# Side-chain recognition between a minibinder and a TauD/TfdA-like protein

The target was a TauD/TfdA-like domain-containing protein from Actinomycetes, and the binder was a 66-residue helical minibinder.

Target sequence: MLTAPADAGLVPERLDMECADAVSRCLARDGAVVLTGQTPSPRALTVAAAFALGEQLRQLFPQRQRSSSEGSPVHLHADSFDIVVDLAGVPTRRRHPDEDYALVQLTRPPLSGGESFVADAYRFVDTLRTADPELWDFLTRTDVDFYGAWGGLRGLPSTPRAGRHVEYTRSGRRIVRRSDGAVPLHRDPDEEHIKVMLARFEERVGALESTLPRFPLEEGDILILDNYRCWHGRDAHTGERTTRILTLLSADAR

Starting binder sequence: GLKTTFQISQILIKKAEERHARGLPPDVDALRAYARKHSKKRNDPAAVEFEVAVAMIIFKVLKALE

Structure prediction before any mutation:
């Protein structure tokens, strides 16, 4: 049996925004924050991004609306969006742009359930250094294909996305990647060991998820996440649940 | 009634976008005048300039995507 996961749970601070400095400070400190008191609107998300990042804001991606009526949970992930564009009538995927912040607004609350959870993946991975050194070495040193089983599906490119789970920007900012479909690179001589490490990582992430504190969002709340640092998800729910998602690149993105 | 910084910034962005849809640049003086009239922080010149700056940052970022 694997050891219990580290205490990497986070219940983001709720801020009724009057000051951008508070949002920016809380986001830098914790990696996540909830902005309250907002009416659902696409423009609210763009203003929240500017409050969080100010002059560091470099690029906003097209907002997406996600509705769920089936009520299935969304497990721990970082938002990893590709853009499907129409080039001369052919849907064409672009590479994952490594968006470093995500904003999620609850626009239609479910009838019941659907509570959010957030993990601080920096804390989680840091504890593995002593608790599971073999997995730590794998996460920090081994290239895998992050598109993997999802390549060519879910709007992802069919070409591999090679990289490590733990990487750094040029400024030294840590990135902890999350993909439930990661696979060994083609013809990697260590393929079988990599499969074992990926399976162990999935098991530990699942155990972590089960321990995370849950928190509700209210209609109009905007959850802001450092997408390099935090993983997030939500529980099963009943009734239709709708969110609006904005991802972005800051000046400190990879 | 008077509006929060968050509400003001949303309105200023909308005004800039409406002018852009007509092929016109943002009217920064008009945006500032709006904030000076309607913001809860209207008597703090730095807060008014922040509200305008937020709108202009977002407008510039959205314009770059066109």
């Amino acid at each position: 049996m694997l050891t219990a996961p580290a205490d990497a749970g986070l219940v983001p601070e709720r801020l009724d925004m009057e000051c951008a400095d508070a949002v920016s400070r809380c986001l830098a400190r914790d990696g996540a924050v909830v902005l309250t008191g907002q009416t659902p609107s696409p423009r609210a998300l763009t203003v929240a991004a500017a409050f969080a990042l100010g002059e560091q804001l470099r690029q906003l991606f097209p907002q997406r609306q996600r509705s769920s009526s089936e009520g299935s949970p969304v497990h721990l992930h970082a938002d990893s969006f590709d853009i499907v564009v129409d080039l001369a009538g052919v849907p064409t995927r672009r590479r994952h742009p490594d968006e470093d912040y995500a904003l999620v607004q609850l626009t239609r609350p479910p009838l019941s359930g659907g509570e959010s959870f957030v993990a601080d993946a920096y804390r989680f991975v840091d504890t593995l250094r002593t608790a599971d050194p073999e997995l730590w070495d794998f996460l920090t040193r081994t290239d895998v294909d992050f598109y993997g089983a999802w390549g060519g599906l879910r709007g992802l490119p069919s070409t591999p996305r090679a990289g490590r789970h733990v990487e750094y920007t040029r400024s030294g900012r840590r990135i902890v990647r999350r993909s439930d479909g990661a696979v060994p690179l083609h013809r990697d001589p260590d393929e079988e060991h990599i499969k074992v490490m990926l399976a162990r990582f999935e098991e530990r992430v699942g155990a972590l998820e089960s321990t995370l504190p849950r928190f509700p969002l209210e209609e109009g709340d905007i959850l802001i996440l450092d997408n390099y640092r935090c993983w997030h998800g939500r529980d099963a729910h009943t009734g239709e649940r709708t969110t609006r998602i904005l991802t972005l690149l800051s000046a400190d993105a990879r | 009634g008077l509006k929060t910084t968050f509400q003001i910034s949303q309105i200023l962005i909308k005004k800039a976008e409406e002018r852009h849809a007509r092929g016109l640049p943002p009217d920064v003086d008009a945006l500032r005048a709006y904030a000076r009239k309607h913001s809860k922080k209207r008597n703090d010149p730095a807060a008014v300039e922040f509200e305008v700056a937020v709108a202009m940052i977002i407008f510039k970022v959205l314009k770059a995507l066109e």

All structures and effects on binding described here were computed, and none was tested experimentally.

The starting design laid its first and third helices against a helical stretch of the target running from R43 to F51. On helix 1, binder F6 lay among target Q38, A44, V47, A48 and F51, while binder Q10, I13, K14 and E17 gathered around target R43, with E17 forming a salt bridge. On helix 3, binder F50 and V54 met target F51, binder I58 covered target T46, V47 and A50, and binder I57, V61 and L65 followed the target segment from G54 to L60. Two binder loop residues, T4 and K41, reached target E18.

Each step mutated the best design so far, called the reference, and was judged against it.

## Step 1: I13L

When I13L was introduced into the starting design, predicted binding improved, and the variant became the reference. Both isomers rested against target R43, so the contacts did not explain the gain. Leucine branches farther from the backbone and generally suits a helix better, which may have contributed.

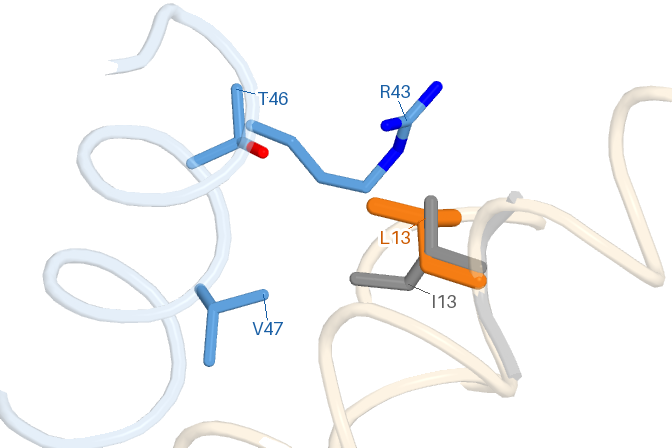
I13L beside target R43, T46 and V47, with the old side chain in gray, the new in orange and target residues in blue. These views use one predicted model apiece and draw its polar contacts as dashes; the text counts only contacts that most of the models share.

## Step 2: S9D/L13V

Once the binder took on S9D/L13V, its predicted engagement was severely impaired. Binder S9 had grazed target V47 and F51, and binder L13 had leaned on target R43; the variant could not be placed reliably. A carboxylate beside nonpolar groups, a shorter side chain at position 13, or both may have been responsible.

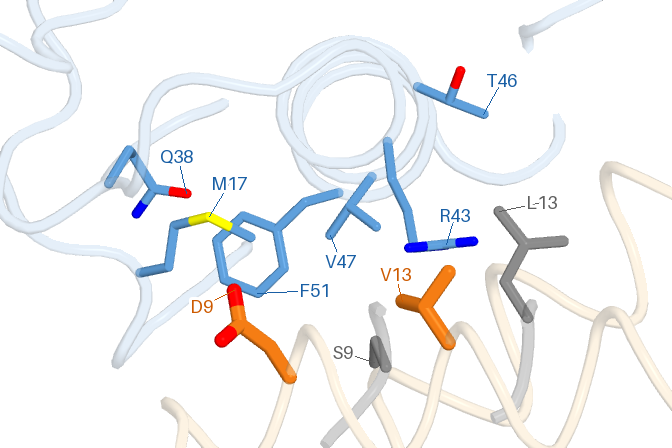
S9D and L13V with target residues including R43, V47 and F51.

## Step 3: K41A/I57R/I58H

The computed change in binding for K41A/I57R/I58H was a large decrease, and no dependable pose emerged. Alanine could not supply the salt bridge from binder K41 to target E18. The two isoleucines, which had covered parts of the target from T46 to L57, gave way to larger, polar side chains that probably suited that surface poorly.

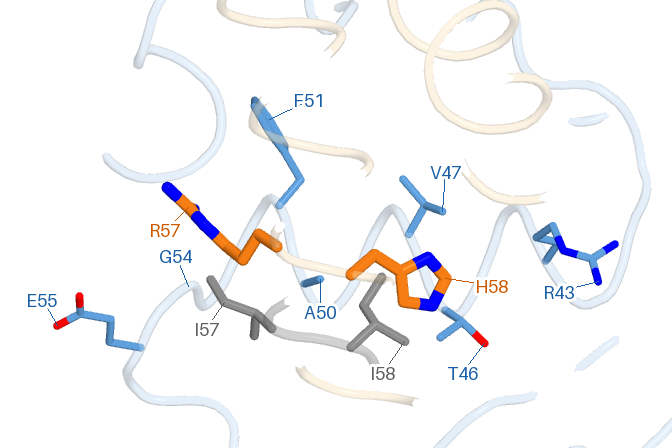
I57R and I58H with target residues including T46, V47, A50, G54 and E55.

## Step 4: K14Y/E17W

With K14Y/E17W, the modeled hold on the target loosened greatly, leaving the binder's position uncertain. Both original residues had engaged target R43. Aromatic rings can stack on arginine, but here they apparently could not replace the lysine's packing and the glutamate's complementary charge.

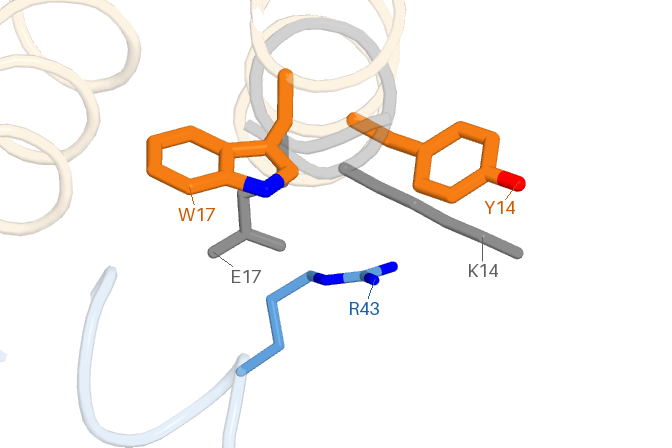
K14Y and E17W beside target R43.

## Step 5: T5Y/S9M

In the T5Y/S9M variant, predicted binding was weaker than in the reference. Binder Y5 contacted target M17 and E18, where threonine had met target F51, and binder M9 also reached target M17. The pose shifted: helix 3 gained contacts, but binder F6 lost target V47 and F51. The added bulk may have levered helix 1 out of place.

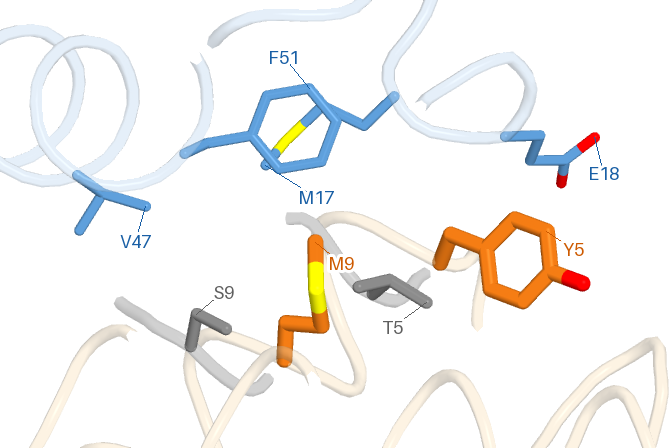
T5Y and S9M with target M17, E18, V47 and F51.

## Step 6: F6Y/V61L

In the presence of F6Y/V61L, computed binding appeared about the same, and the reference was retained. In a shifted pose, binder Y6 kept only target M17 and F51, while binder L61 met target T46 and L60. Binder Q10 and L13 left target R43, but binder T5 and K41 gained target D21, perhaps offsetting the losses.

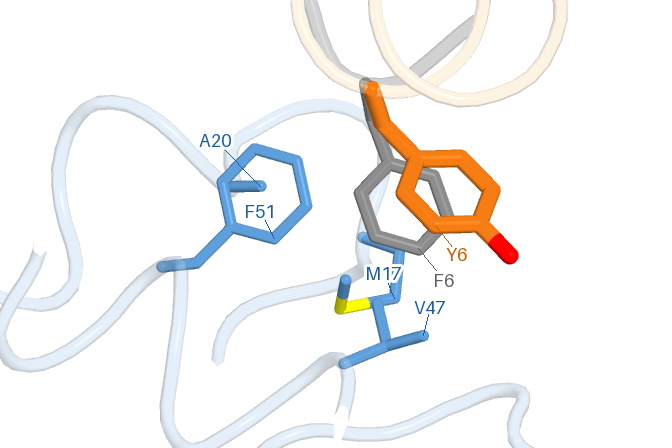
F6Y with target M17, A20, V47 and F51, the old binder superimposed on the new pose.

## Step 7: T4H/K14Y

When T4H/K14Y was introduced, predicted binding was greatly weakened. Binder T4 had touched target E18 and binder K14 target R43, but the variant found no well-defined placement. K14Y had now appeared in two poor variants, which cast suspicion on it without isolating its effect.

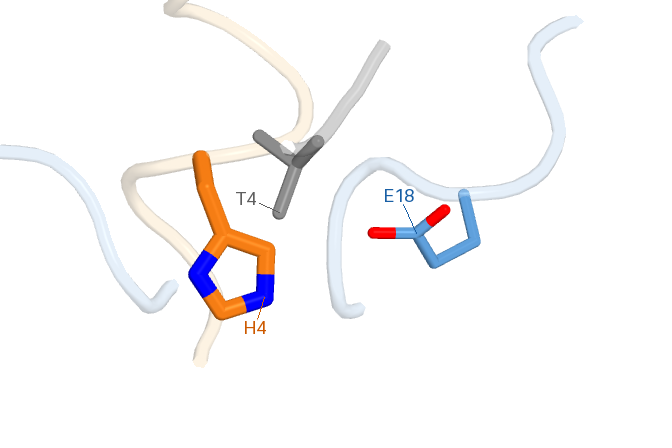
T4H beside target E18, the variant superimposed on the earlier design's pose.

## Step 8: T4S/I58A

Once the binder took on T4S/I58A, its predicted engagement was greatly enhanced. This variant, which also carried I13L, became the reference.

Both new side chains made less contact than the old ones: binder S4 only brushed target E18, and binder A58 only brushed target T46 and A50. Their neighbors, however, gained partners. Binder V54 and I57 reached target A50, and binder L13 reached target V47, although binder F6 lost target F51 and helix 3 lost target Q59. A plausible reading is that isoleucine at position 58 had propped the surfaces apart, but neither mutation was tried alone.

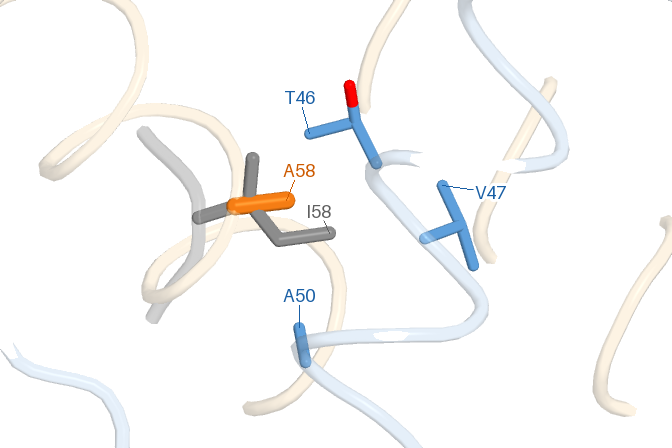
I58A opposite target T46, V47 and A50.

## Step 9: S9N/E17D/L65F

The computed change in binding for S9N/E17D/L65F was a decrease. Binder N9 gained packing against target V47, but binder D17, a methylene shorter than glutamate, lost the salt bridge to target R43. Binder F65 met target Q59 in place of L60, F61 and P62. These losses may have outweighed the added contacts.

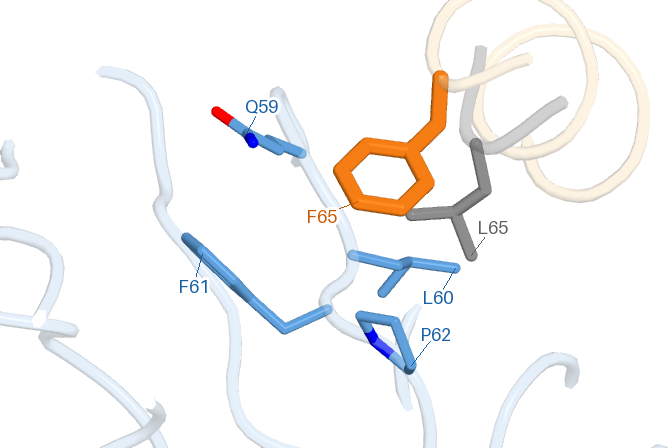
L65F with target Q59, L60, F61 and P62.

## Step 10: L13A/E17D/A58I

With L13A/E17D/A58I, the predicted hold loosened sharply, and no trustworthy pose remained. Two side chains serving target R43 were shortened, while bulk returned opposite target T46 and A50. Any of these changes could have spoiled the fit.

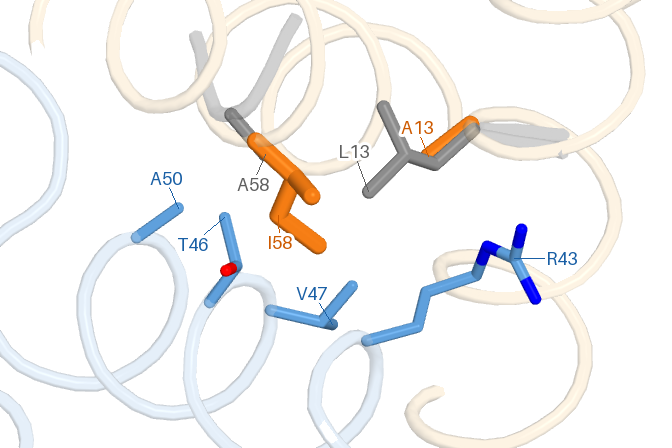
L13A and A58I with target R43, T46, V47 and A50, the variant superimposed on the earlier design's pose.

## Step 11: F6Y/K41Y

In the F6Y/K41Y variant, modeled binding was weaker than in the reference. Binder Y6 gained a hydrogen bond to target Q38 but lost target A48. Binder Y41 hydrogen-bonded to target E18, which also acquired a salt bridge from binder K40. The new polar contacts may not have repaid the cost of stripping water from those groups.

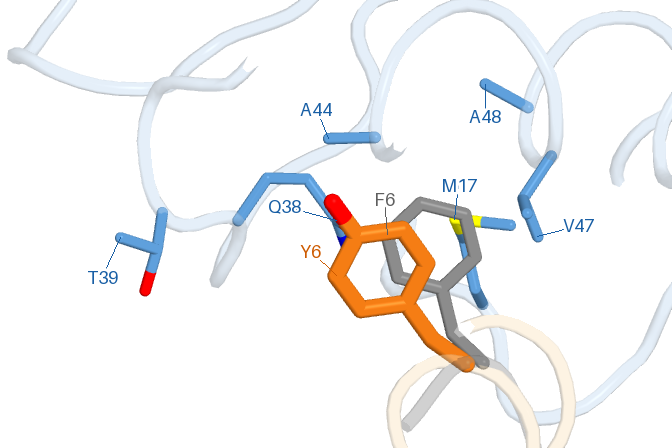
F6Y with target residues including M17, Q38, A44, V47 and A48.

## Step 12: L62V

In the presence of L62V, predicted binding appeared essentially unaffected, and the reference kept leucine. Either side chain rested on target T46, which binder L13 also reached in the variant. Position 62 thus seemed to tolerate a smaller aliphatic group.

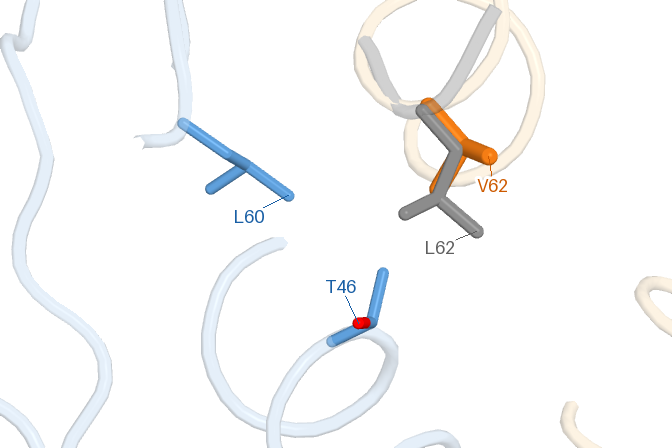
L62V with target T46 and L60.

## Step 13: S4H/L13Q/L65M

When S4H/L13Q/L65M was introduced, computed binding was greatly weakened. Binder M65 preserved leucine's contacts. Binder Q13 kept target R43 but traded packing on target V47 for a hydrogen bond to target T46. Binder H4 merely grazed target G37, and the adjacent binder T5 lost target F51. The contacts therefore pointed tentatively to positions 4 and 13.

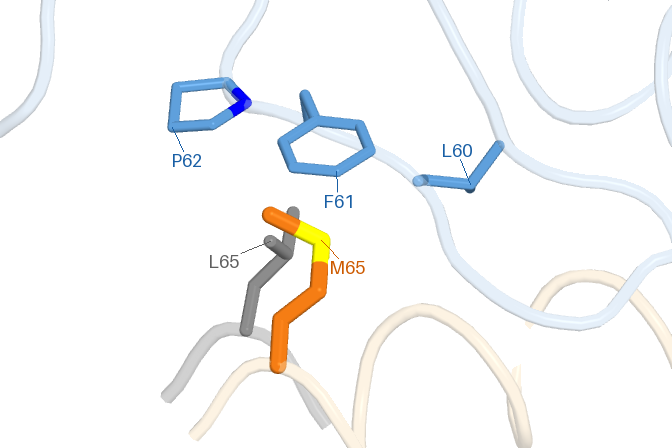
L65M with target L60, F61 and P62.

## Step 14: F6M/K14Q/A53R

Once the binder took on F6M/K14Q/A53R, its predicted engagement was enhanced, and all three mutations entered the reference. Binder M6 gave up target A44 but recovered target F51, perhaps because a flexible chain followed this largely nonpolar surface better than a rigid ring. Binder Q14 stayed against target R43, and binder R53 skimmed target E55, possibly adding some electrostatic attraction. Binder K41 also gained packing on target E18. The individual contributions were not separated.

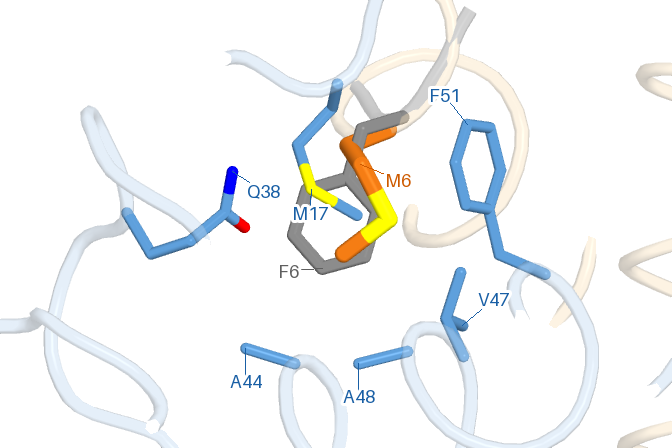
F6M with target M17, Q38, A44, V47, A48 and F51.

## Step 15: T5D/E17D/L62I

The predicted change in binding for T5D/E17D/L62I was a decrease. Binder I62 still met target T46, but binder D17 again failed to bridge to target R43. Binder D5 largely lost threonine's contact with target F51 and brought a negative charge near target E18, a probably unfavorable pairing.

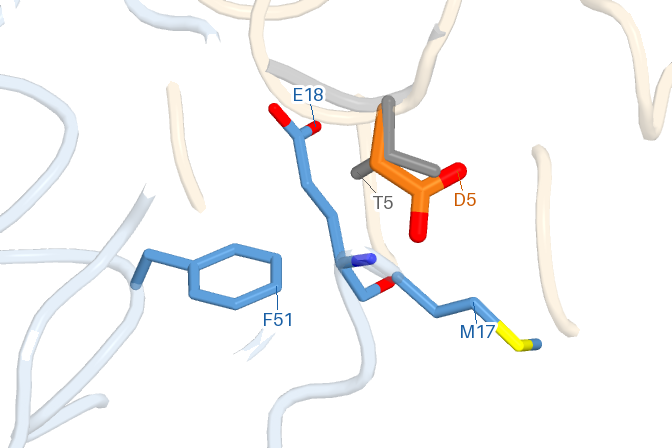
T5D with target M17, E18 and F51.

## Step 16: L13G/F50R/I57E

With L13G/F50R/I57E, the modeled hold loosened drastically, and the binder had no reliable placement. Glycine removed the side chain covering target R43 and V47. Charged groups replaced binder F50, which had lain on target A20 and F51, and binder I57, which had met target A50, G54, E55 and L57. Nonpolar packing probably suffered on both helices.

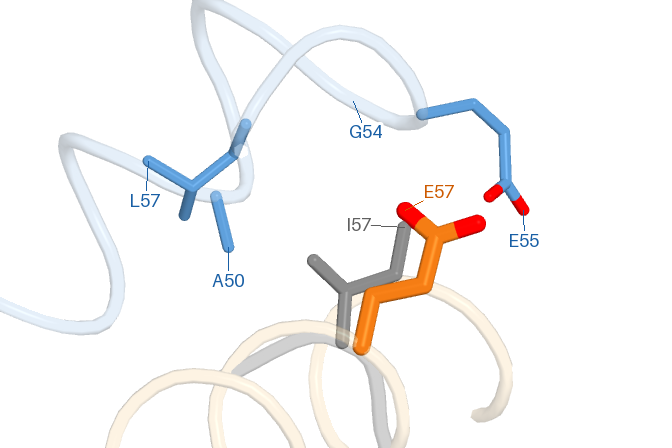
I57E with target A50, G54, E55 and L57, the variant superimposed on the earlier design's pose.

## Step 17: I57W/A58Y

In the I57W/A58Y variant, predicted binding was far weaker than in the reference, with no convincing pose. Both positions had faced target A50, where close approach presumably left little room for two large rings.

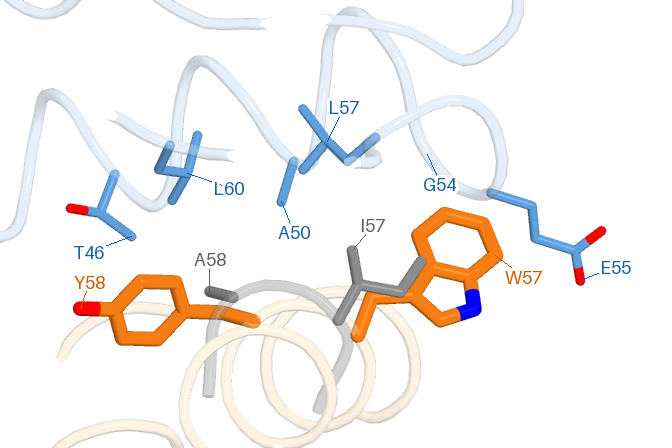
I57W and A58Y with target residues including T46, A50, G54 and L57.

## Step 18: L13D

In the presence of L13D, computed binding appeared greatly diminished, and the complex could not be modeled with confidence. Aspartate might seem a natural partner for target R43, but leucine had packed against both that residue and target V47. This single mutation suggested that position 13 needed nonpolar surface more than complementary charge.

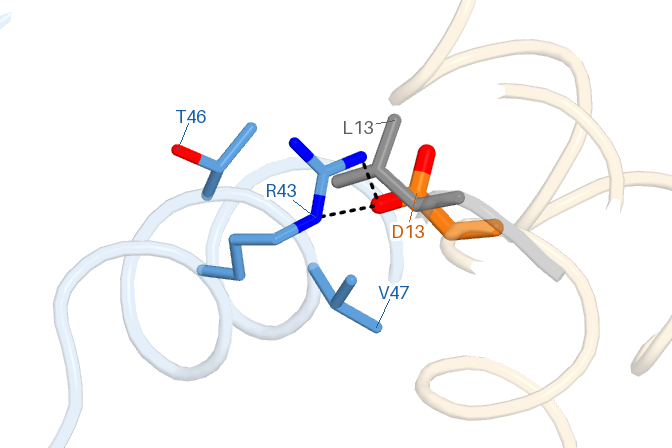
L13D with target R43, T46 and V47.

## The resulting design

The best design of the series came from step 14 and carried T4S/F6M/I13L/K14Q/A53R/I58A. Its predicted binding was far better than that of the start, and its interface was modeled with confidence.

Final binder sequence: GLKSTMQISQILLQKAEERHARGLPPDVDALRAYARKHSKKRNDPAAVEFEVRVAMIAFKVLKALE

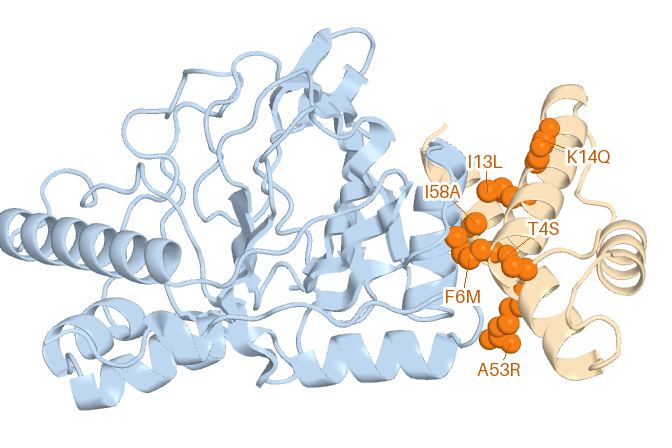
The whole final complex, with the target in pale blue, the binder in pale orange and side chains that differ from the start as orange spheres.

## What the target wants from a binder

Around target R43, the predictions favored a division of labor: leucine at binder position 13 for packing, glutamate at 17 for the salt bridge, and glutamine or lysine at 14 alongside. Binder Q10, never varied, linked this region to target Q38. At the nonpolar patch of target M17, V47, A48 and F51, the favored design placed methionine at binder position 6, with small residues at 4, 5 and 9. Binder K41 paired with target E18.

Along helix 3, the predictions favored a hydrophobic face of binder F50, V54, I57, V61, L62 and L65, interrupted by a small alanine at 58 opposite target T46 and A50.

The clearest thing to avoid was aspartate at binder position 13. Other warnings came only from combined mutations: shorter or polar residues at 13, aspartate or tryptophan at 17, tyrosine at 14, histidine at 4, charge at 5, 9, 50 or 57, and added bulk at 57 and 58. Overall, the predictions favored closely fitting nonpolar side chains at the center, flanked by charged ones long enough to reach their partners.